Nanobody substitutions at the interface with an Azonexus HPt domain protein

The target is an HPt domain-containing protein from Azonexus.

Target sequence: MTTTPPFAIDKPAIMERLGGDREIYAMMIDIFLQDVEHNCRNLLAASLSGSAELLVREAHTVKGLLATMSDDHGAELALALEMQARQGVMDGAEAKAQGIVARINEVAAVLRVSER

Starting nanobody, numbered sequentially along the chain: EVQLVESGGGLVQPGGSLRLSCAASGFNILKHTMAWFRQAPGKEREGVSGIRPVLGTTYYADSVKGRFTISSDNAKNTVYLQMNSLRPEDTAVYYCARSENFNRDTIFDPSKYYWGKGTLVTVSS

Computed backbone of the complex, before any changes:
């Protein structure tokens, strides 16, 4: 049984990376949450488009978002899809994109209830 | 004092490349939306590209997608615009701009931005 670990925010690690700036931390959370629907829609559309180039771009974008939140497992999922797309392999791309969307929404749910 | 200092403009042949830089001081780019706008002679300013440096999210006008890339170096408080495959219609003064507004719907609304002085890009044979 292989499961992605539940996302838990590592606020101390993120704060260290942000130089201890609580305002930037809060803005990062707000911007992530503001853009969830947009980023998820773009990734799914790219996965259905037949364009490997578009999928590379959108997978790369969501990889960066998840890495910024210190979600290494989510970032690994996005990296795998990005690498697959760079090779022109589109088999299973929609299913992998849906898995990443589910991860983004899991991260968003945790962030919505987290202390800023 | 808040300053946006653009550099990297110049004359280039069609098909060429330029890299614009915008050094920001007096504020932290991580707290803002940053953008490049351009204004061709006799035209209104138009949005070219935008970035939210805190997450690295980027936006592009349709006319430049695939040719231009916006990026930031957050440690240097600097935003870049890599312009490839330049065309004569890209000739314009390019402005670095910052906004305190994080509303996605207004990313290319010129009225929401504080402006740099601009750097001229001329694409001509």
């Amino acid at each position: 049984m292989t499961t992605t670990p539940p996302f838990a925010i590592d606020k101390p690690a993120i704060m260290e990376r942000l130089g201890g700036d609580r305002e930037i931390y809060a803005m990062m959370i707000d911007i992530f949450l503001q853009d969830v629907e947009h980023n998820c829609r773009n990734l799914l559309a790219a996965s259905l488009s037949g364009s490997a180039e578009l999928l590379v771009r959108e997978a790369h974008t969501v990889k960066g978002l998840l890495a910024t939140m210190s979600d290494d497992h989510g970032a690994e999922l996005a990296l795998a899809l990005e690498m697959q797309a760079r090779q022109g392999v589109m088999d299973g791309a929609e299913a992998k994109a849906q898995g990443i969307v589910a991860r983004i929404n899991e991260v968003a749910a945790v962030l919505r209830v987290s202390e800023r | 004092e808040v300053q946006l200092v653009e550099s990297g403009g110049g004359l280039v042949q069609p098909g060429g490349s330029l890299r614009l830089s915008c050094a920001a001081s007096g504020f932290n780019i991580l707290k803002h939306t940053m953008a490049w706008f351009r204004q061709a002679p006799g035209k209104e300013r138009e949005g070219v590209s935008g970035i939210r440096p805190v997450l690295g999210t980027t936006y592009y006008a349709d006319s430049v997608k695939g040719r231009f890339t916006i990026s930031s170096d957050n440690a240097k408080n600097t935003v870049y615009l890599q312009m490839n495959s330049l065309r004569p219609e890209d000739t314009a003064v390019y402005y670095c701009a910052r906004s305190e507004n994080f509303n996605r719907d207004t990313i290319f609304d010129p009225s929401k931005y504080y402006w740099g002085k601009g750097t001229l890009v001329t694409v001509s044979s």

All structures and binding effects described here are computed, and experiments would be needed to confirm them.

The first design carries T57D+N103R. Binder Thr57 in CDR2 grazes target Asp35 and Leu65, and Asn103 in CDR3 grazes target Gln34. The pair is favored by the calculation and gives the working design. Asp57 lies near the like-charged Asp35, and Arg103 remains peripheral. Binder Leu55 trades some packing for a backbone hydrogen bond to target Thr68, and binder Arg104 gains a hydrogen bond to target Asn39. The benefit may be indirect and cannot be assigned to either substitution alone.

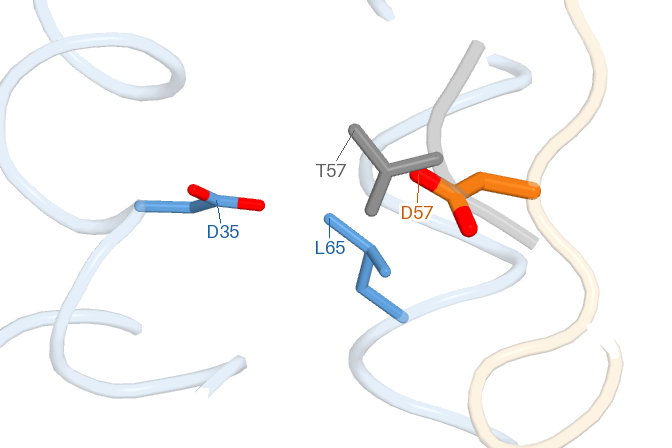
T57D beside target Asp35 and Leu65, with the old side chain gray, the new one orange and target residues blue. Here and below, any dashes link polar atoms that lie close in one sampled model; a bond that most other predictions lack is treated as absent in the text.

R52Y+L55F alters CDR2, where Arg52 forms a salt bridge with target Asp35, and Leu55 contacts target Ile31, Leu65 and Thr68. The calculation strongly disfavors it, finding no reliable binding mode. Tyrosine cannot supply the positive charge, and phenylalanine adds bulk, so either could contribute.

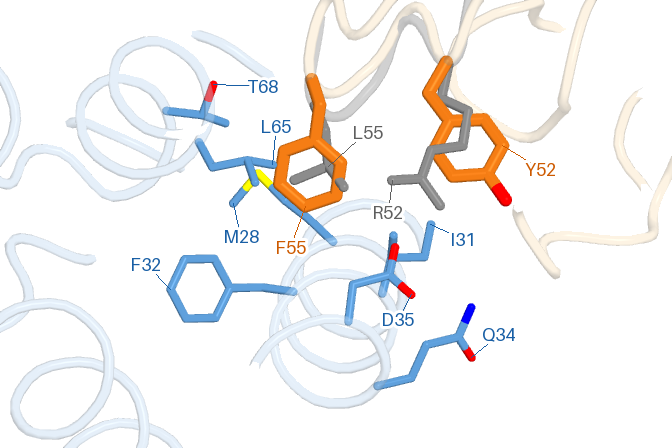
R52Y+L55F with target Ile31, Asp35, Leu65 and Thr68.

L55F+K112I replaces the same leucine together with CDR3 Lys112, which has no stable target contact. This design is predicted to be harmful and is dropped. Ile112 makes no lasting contact either. Phe55 packs more widely, adding target Met28, Phe32 and Thr68, but loses the backbone hydrogen bond, which may matter more than the extra hydrophobic contact.

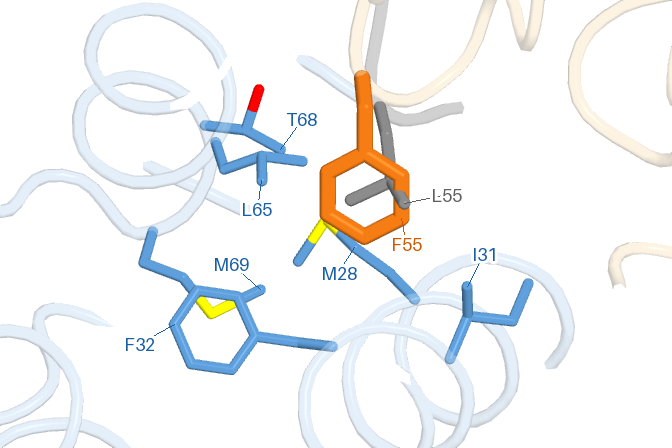
L55F among target Met28, Ile31, Phe32, Leu65 and Thr68.

K31A shortens a CDR1 lysine that forms salt bridges with target Asp21 and Glu23 and rests against Ile24 and Met27. The substitution is predicted to be harmless but brings no gain, so Lys31 stays. Ala31 retains only the Met27 contact. The salt bridges apparently add little, perhaps because water competes for these charges.

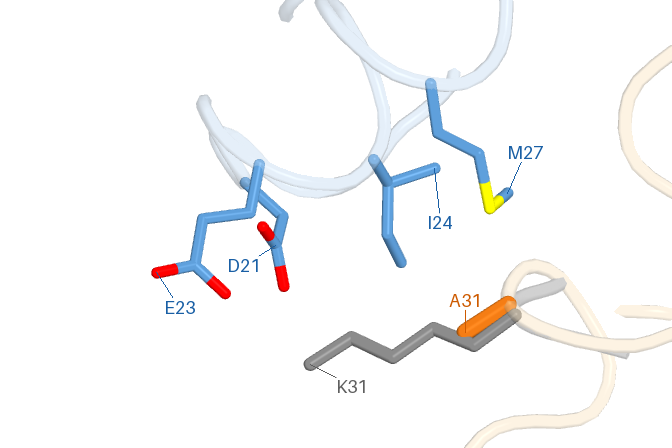
K31A near target Asp21, Glu23, Ile24 and Met27.

R52H+L55V again changes the binder's partner for target Asp35 and the leucine lying against target Ile31 and Leu65. It is strongly disfavored, and the model cannot place the nanobody with confidence. Histidine is shorter than arginine and mostly uncharged, while valine has less reach than leucine; their effects are not separated here.

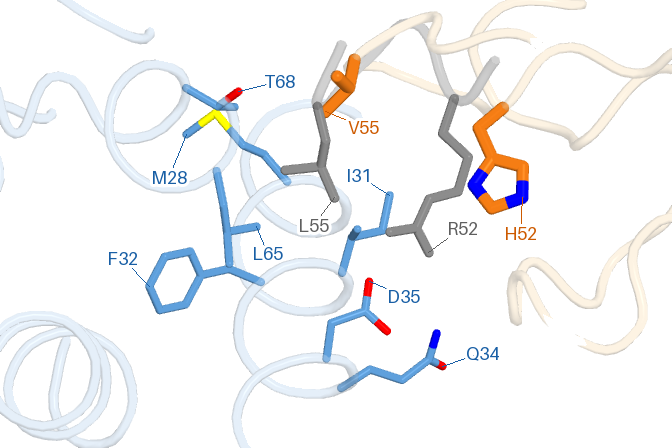
R52H+L55V with target Ile31, Asp35, Leu65 and Thr68.

R52H alone replaces the arginine paired with target Asp35 and leaves Leu55 intact. It too is predicted to be very harmful, with no dependable complex. Losing Arg52 is therefore enough to explain both failed pairs that replace it. A long, positively charged side chain seems necessary to engage this aspartate.

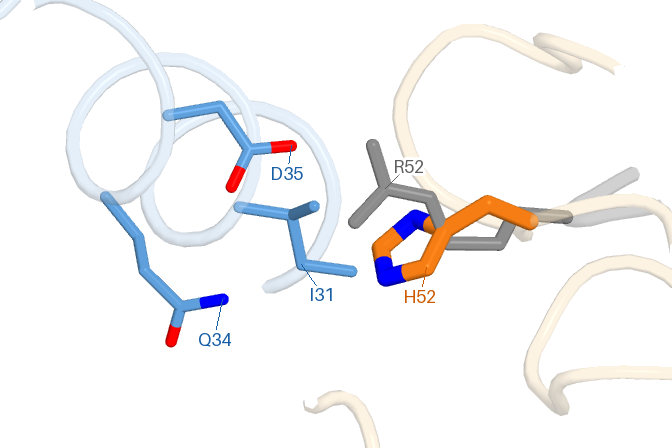
R52H laid onto the working design's pose, near target Ile31, Gln34 and Asp35.

K31H returns to the binder lysine that bridges target Asp21 and Glu23. The calculation disfavors it by a wide margin and yields no convincing pose. Since alanine is tolerated, lost charge is an unlikely explanation. The rigid, polar ring may instead fit poorly beside target Ile24 and Met27.

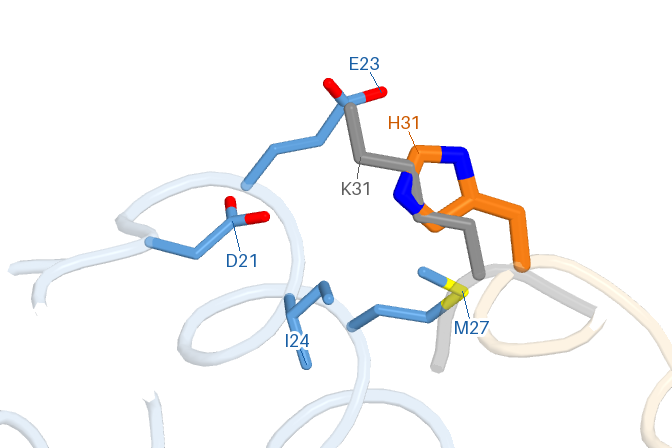
K31H near target Asp21, Glu23, Ile24 and Met27.

D57G removes the binder carboxylate that sits close to target Asp35. The predicted effect is very harmful. Gly57 has no persistent contact, Leu55 regains its original packing while losing the hydrogen bond to target Thr68, and Arg104 loses its bond to target Asn39. Despite the nearby like charge, Asp57 may hold CDR2 in a useful conformation that flexible glycine does not maintain.

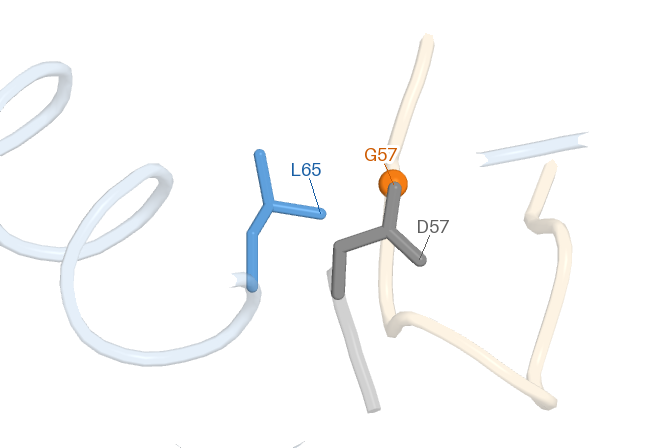
D57G beside target Leu65.

L55P+F102Y changes Leu55, which contacts target Ile31, Leu65 and Thr68, and CDR3 Phe102, which lies on target Met27 and Ile31. The combination is heavily disfavored. Tyr102 keeps both contacts, whereas Pro55 touches only Ile31 and has no bond to Thr68. Proline's short reach and constrained backbone are the likelier cause, although the tyrosine may contribute.

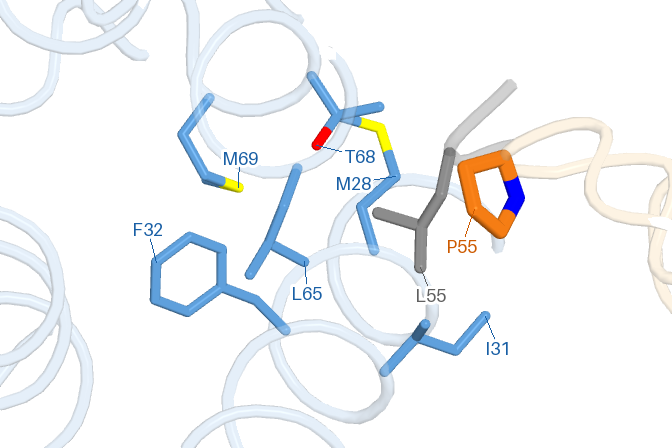
L55P among target Met28, Ile31, Phe32, Leu65 and Thr68.

F102L exchanges the ring on target Met27 and Ile31 for a smaller aliphatic side chain. This substitution is predicted to be helpful and joins the working design. Leu102 itself makes no consistent contact in this model, but binder Asn101 now packs against target Ile31, binder Arg104 forms a backbone hydrogen bond with target Asp35, and framework Lys65 touches target Arg57. Removing the ring may let CDR3 settle more closely against the helix.

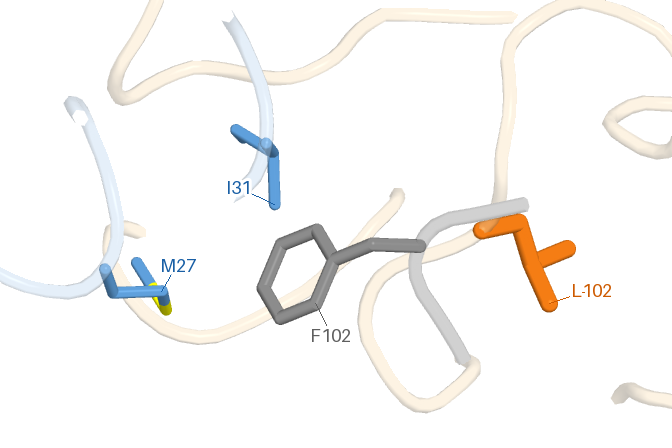
F102L beside target Met27 and Ile31.

K112L makes a CDR3 position with no stable target contact hydrophobic. The calculation favors it, and it is carried forward. Leu112 also stays clear of the target, but Leu102 now reaches target Met27, and Arg104 replaces its backbone bond to target Asp35 with a salt bridge and hydrogen-bonds to target His38. Binder Asn101 and Asp57 lose packing contacts. An effect on loop shape is plausible, though no direct contact explains the gain.

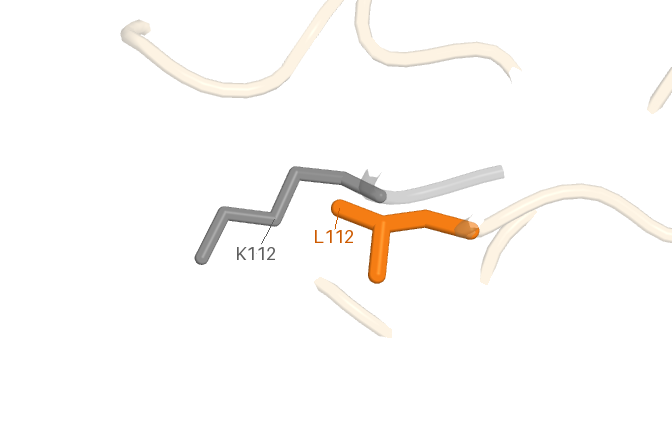
K112L, with no target residue close enough to be drawn.

V54I+L55K alters Val54, which touches target Met28, and Leu55, which now packs against target Ile31, Phe32 and Leu65. It is predicted to be severely harmful, and no credible complex emerges. Placing a lysine charge in this hydrophobic patch is probably costly, although crowding by isoleucine cannot be excluded.

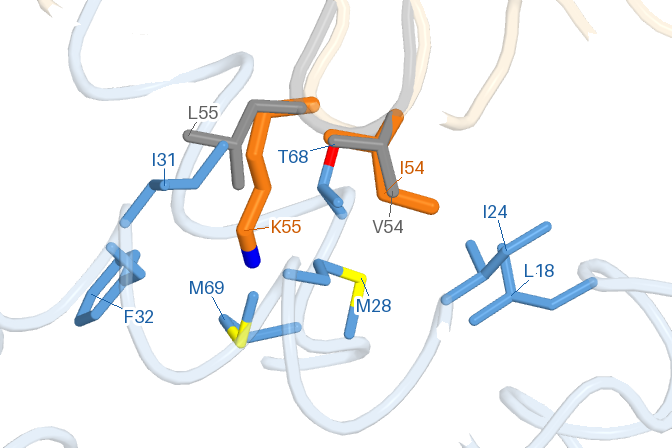
V54I+L55K laid onto the working design's pose, near target Met28, Ile31 and Phe32.

L55F+L102F puts rings in place of two binder leucines, one on the patch around target Phe32 and the other on target Met27 and Ile31. The calculation strongly disfavors the pair. Phe55 again packs more broadly without the bond to Thr68, Phe102 keeps the leucine's contacts, and Arg104 loses its salt bridge with target Asp35. Reversing the helpful F102L probably accounts for part of the loss, and bulk at position 55 may add to it.

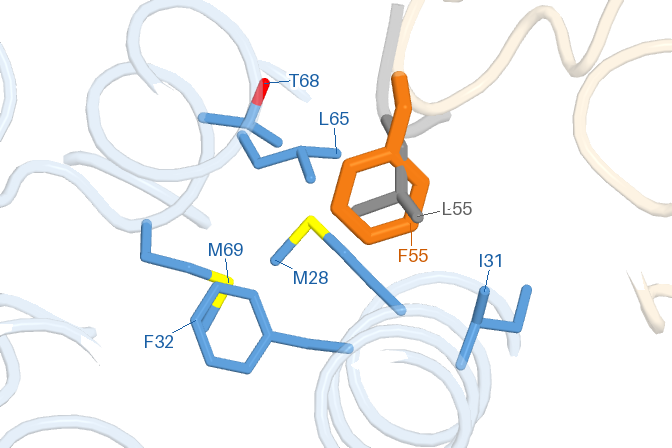
L55F among target Met28, Ile31, Phe32, Leu65 and Thr68.

V54E+L102M replaces the valine on target Met28 and the leucine on target Met27 and Ile31. This design is sharply disfavored and has no trustworthy pose. Methionine preserves hydrophobic character, so a glutamate charge against Met28 is the more likely problem, but neither substitution is tested alone.

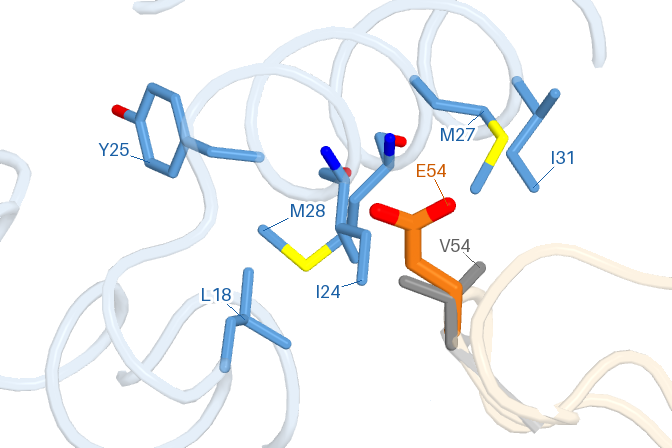
V54E laid onto the working design's pose, near target Ile24, Met27, Met28 and Ile31.

D57I substitutes a branched hydrophobic residue for the binder aspartate near target Asp35. It is predicted to be very harmful. Ile57 packs against target Leu65 and Leu55 gains packing, but the backbone bond from Leu55 to target Thr68 disappears, as does Arg104's packing on Asp35. That bond is absent with threonine, glycine and isoleucine at position 57, suggesting that aspartate supports the loop geometry it requires.

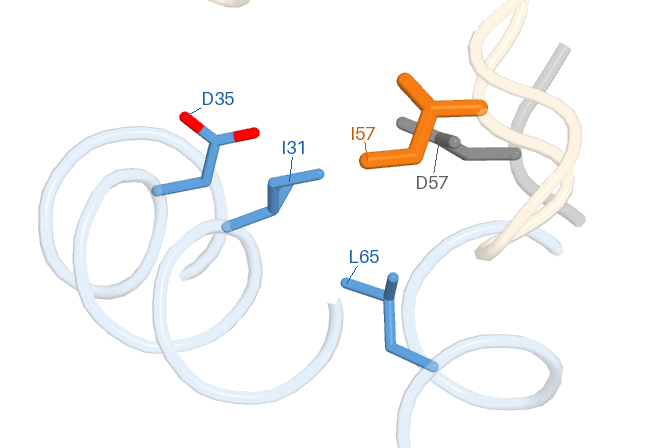
D57I near target Ile31, Asp35 and Leu65.

The best design overall carries T57D+F102L+N103R+K112L. It is strongly favored over the starting nanobody, and its interface is modelled with confidence.

Final sequence: EVQLVESGGGLVQPGGSLRLSCAASGFNILKHTMAWFRQAPGKEREGVSGIRPVLGDTYYADSVKGRFTISSDNAKNTVYLQMNSLRPEDTAVYYCARSENLRRDTIFDPSLYYWGKGTLVTVSS

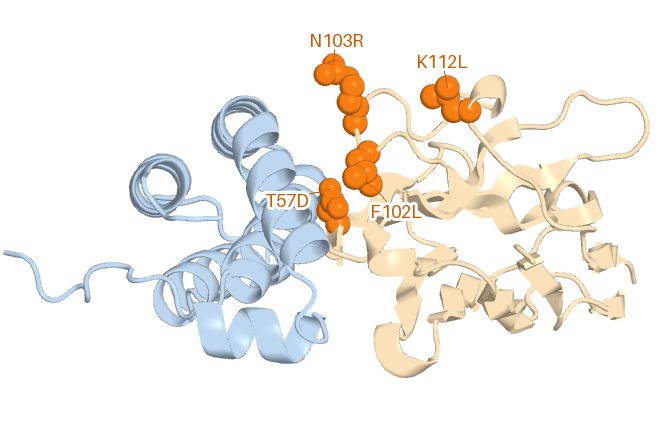
The final complex, with the target pale blue, the binder pale orange and the side chains that differ from the start as orange spheres.

The predictions favor a binder that pairs target Asp35 with Arg52 and Arg104 and covers the neighboring hydrophobic surface with moderately sized aliphatic residues: Leu30 on target Ile24, Val54 on Met28, Leu55 on Ile31, Phe32 and Leu65, and Leu102 on Met27 and Ile31. They also favor Asp57, which accompanies the backbone hydrogen bond to target Thr68, and leucine over lysine at binder position 112, away from the interface. Binder position 31 accepts lysine or alanine but not histidine. Replacements for Arg52 or Asp57 are best avoided, as, on the less certain evidence of paired substitutions, are charges at positions 54 and 55 and a ring, proline or valine at 55. Added packing is not predicted to help where it comes at the expense of the Thr68 bond.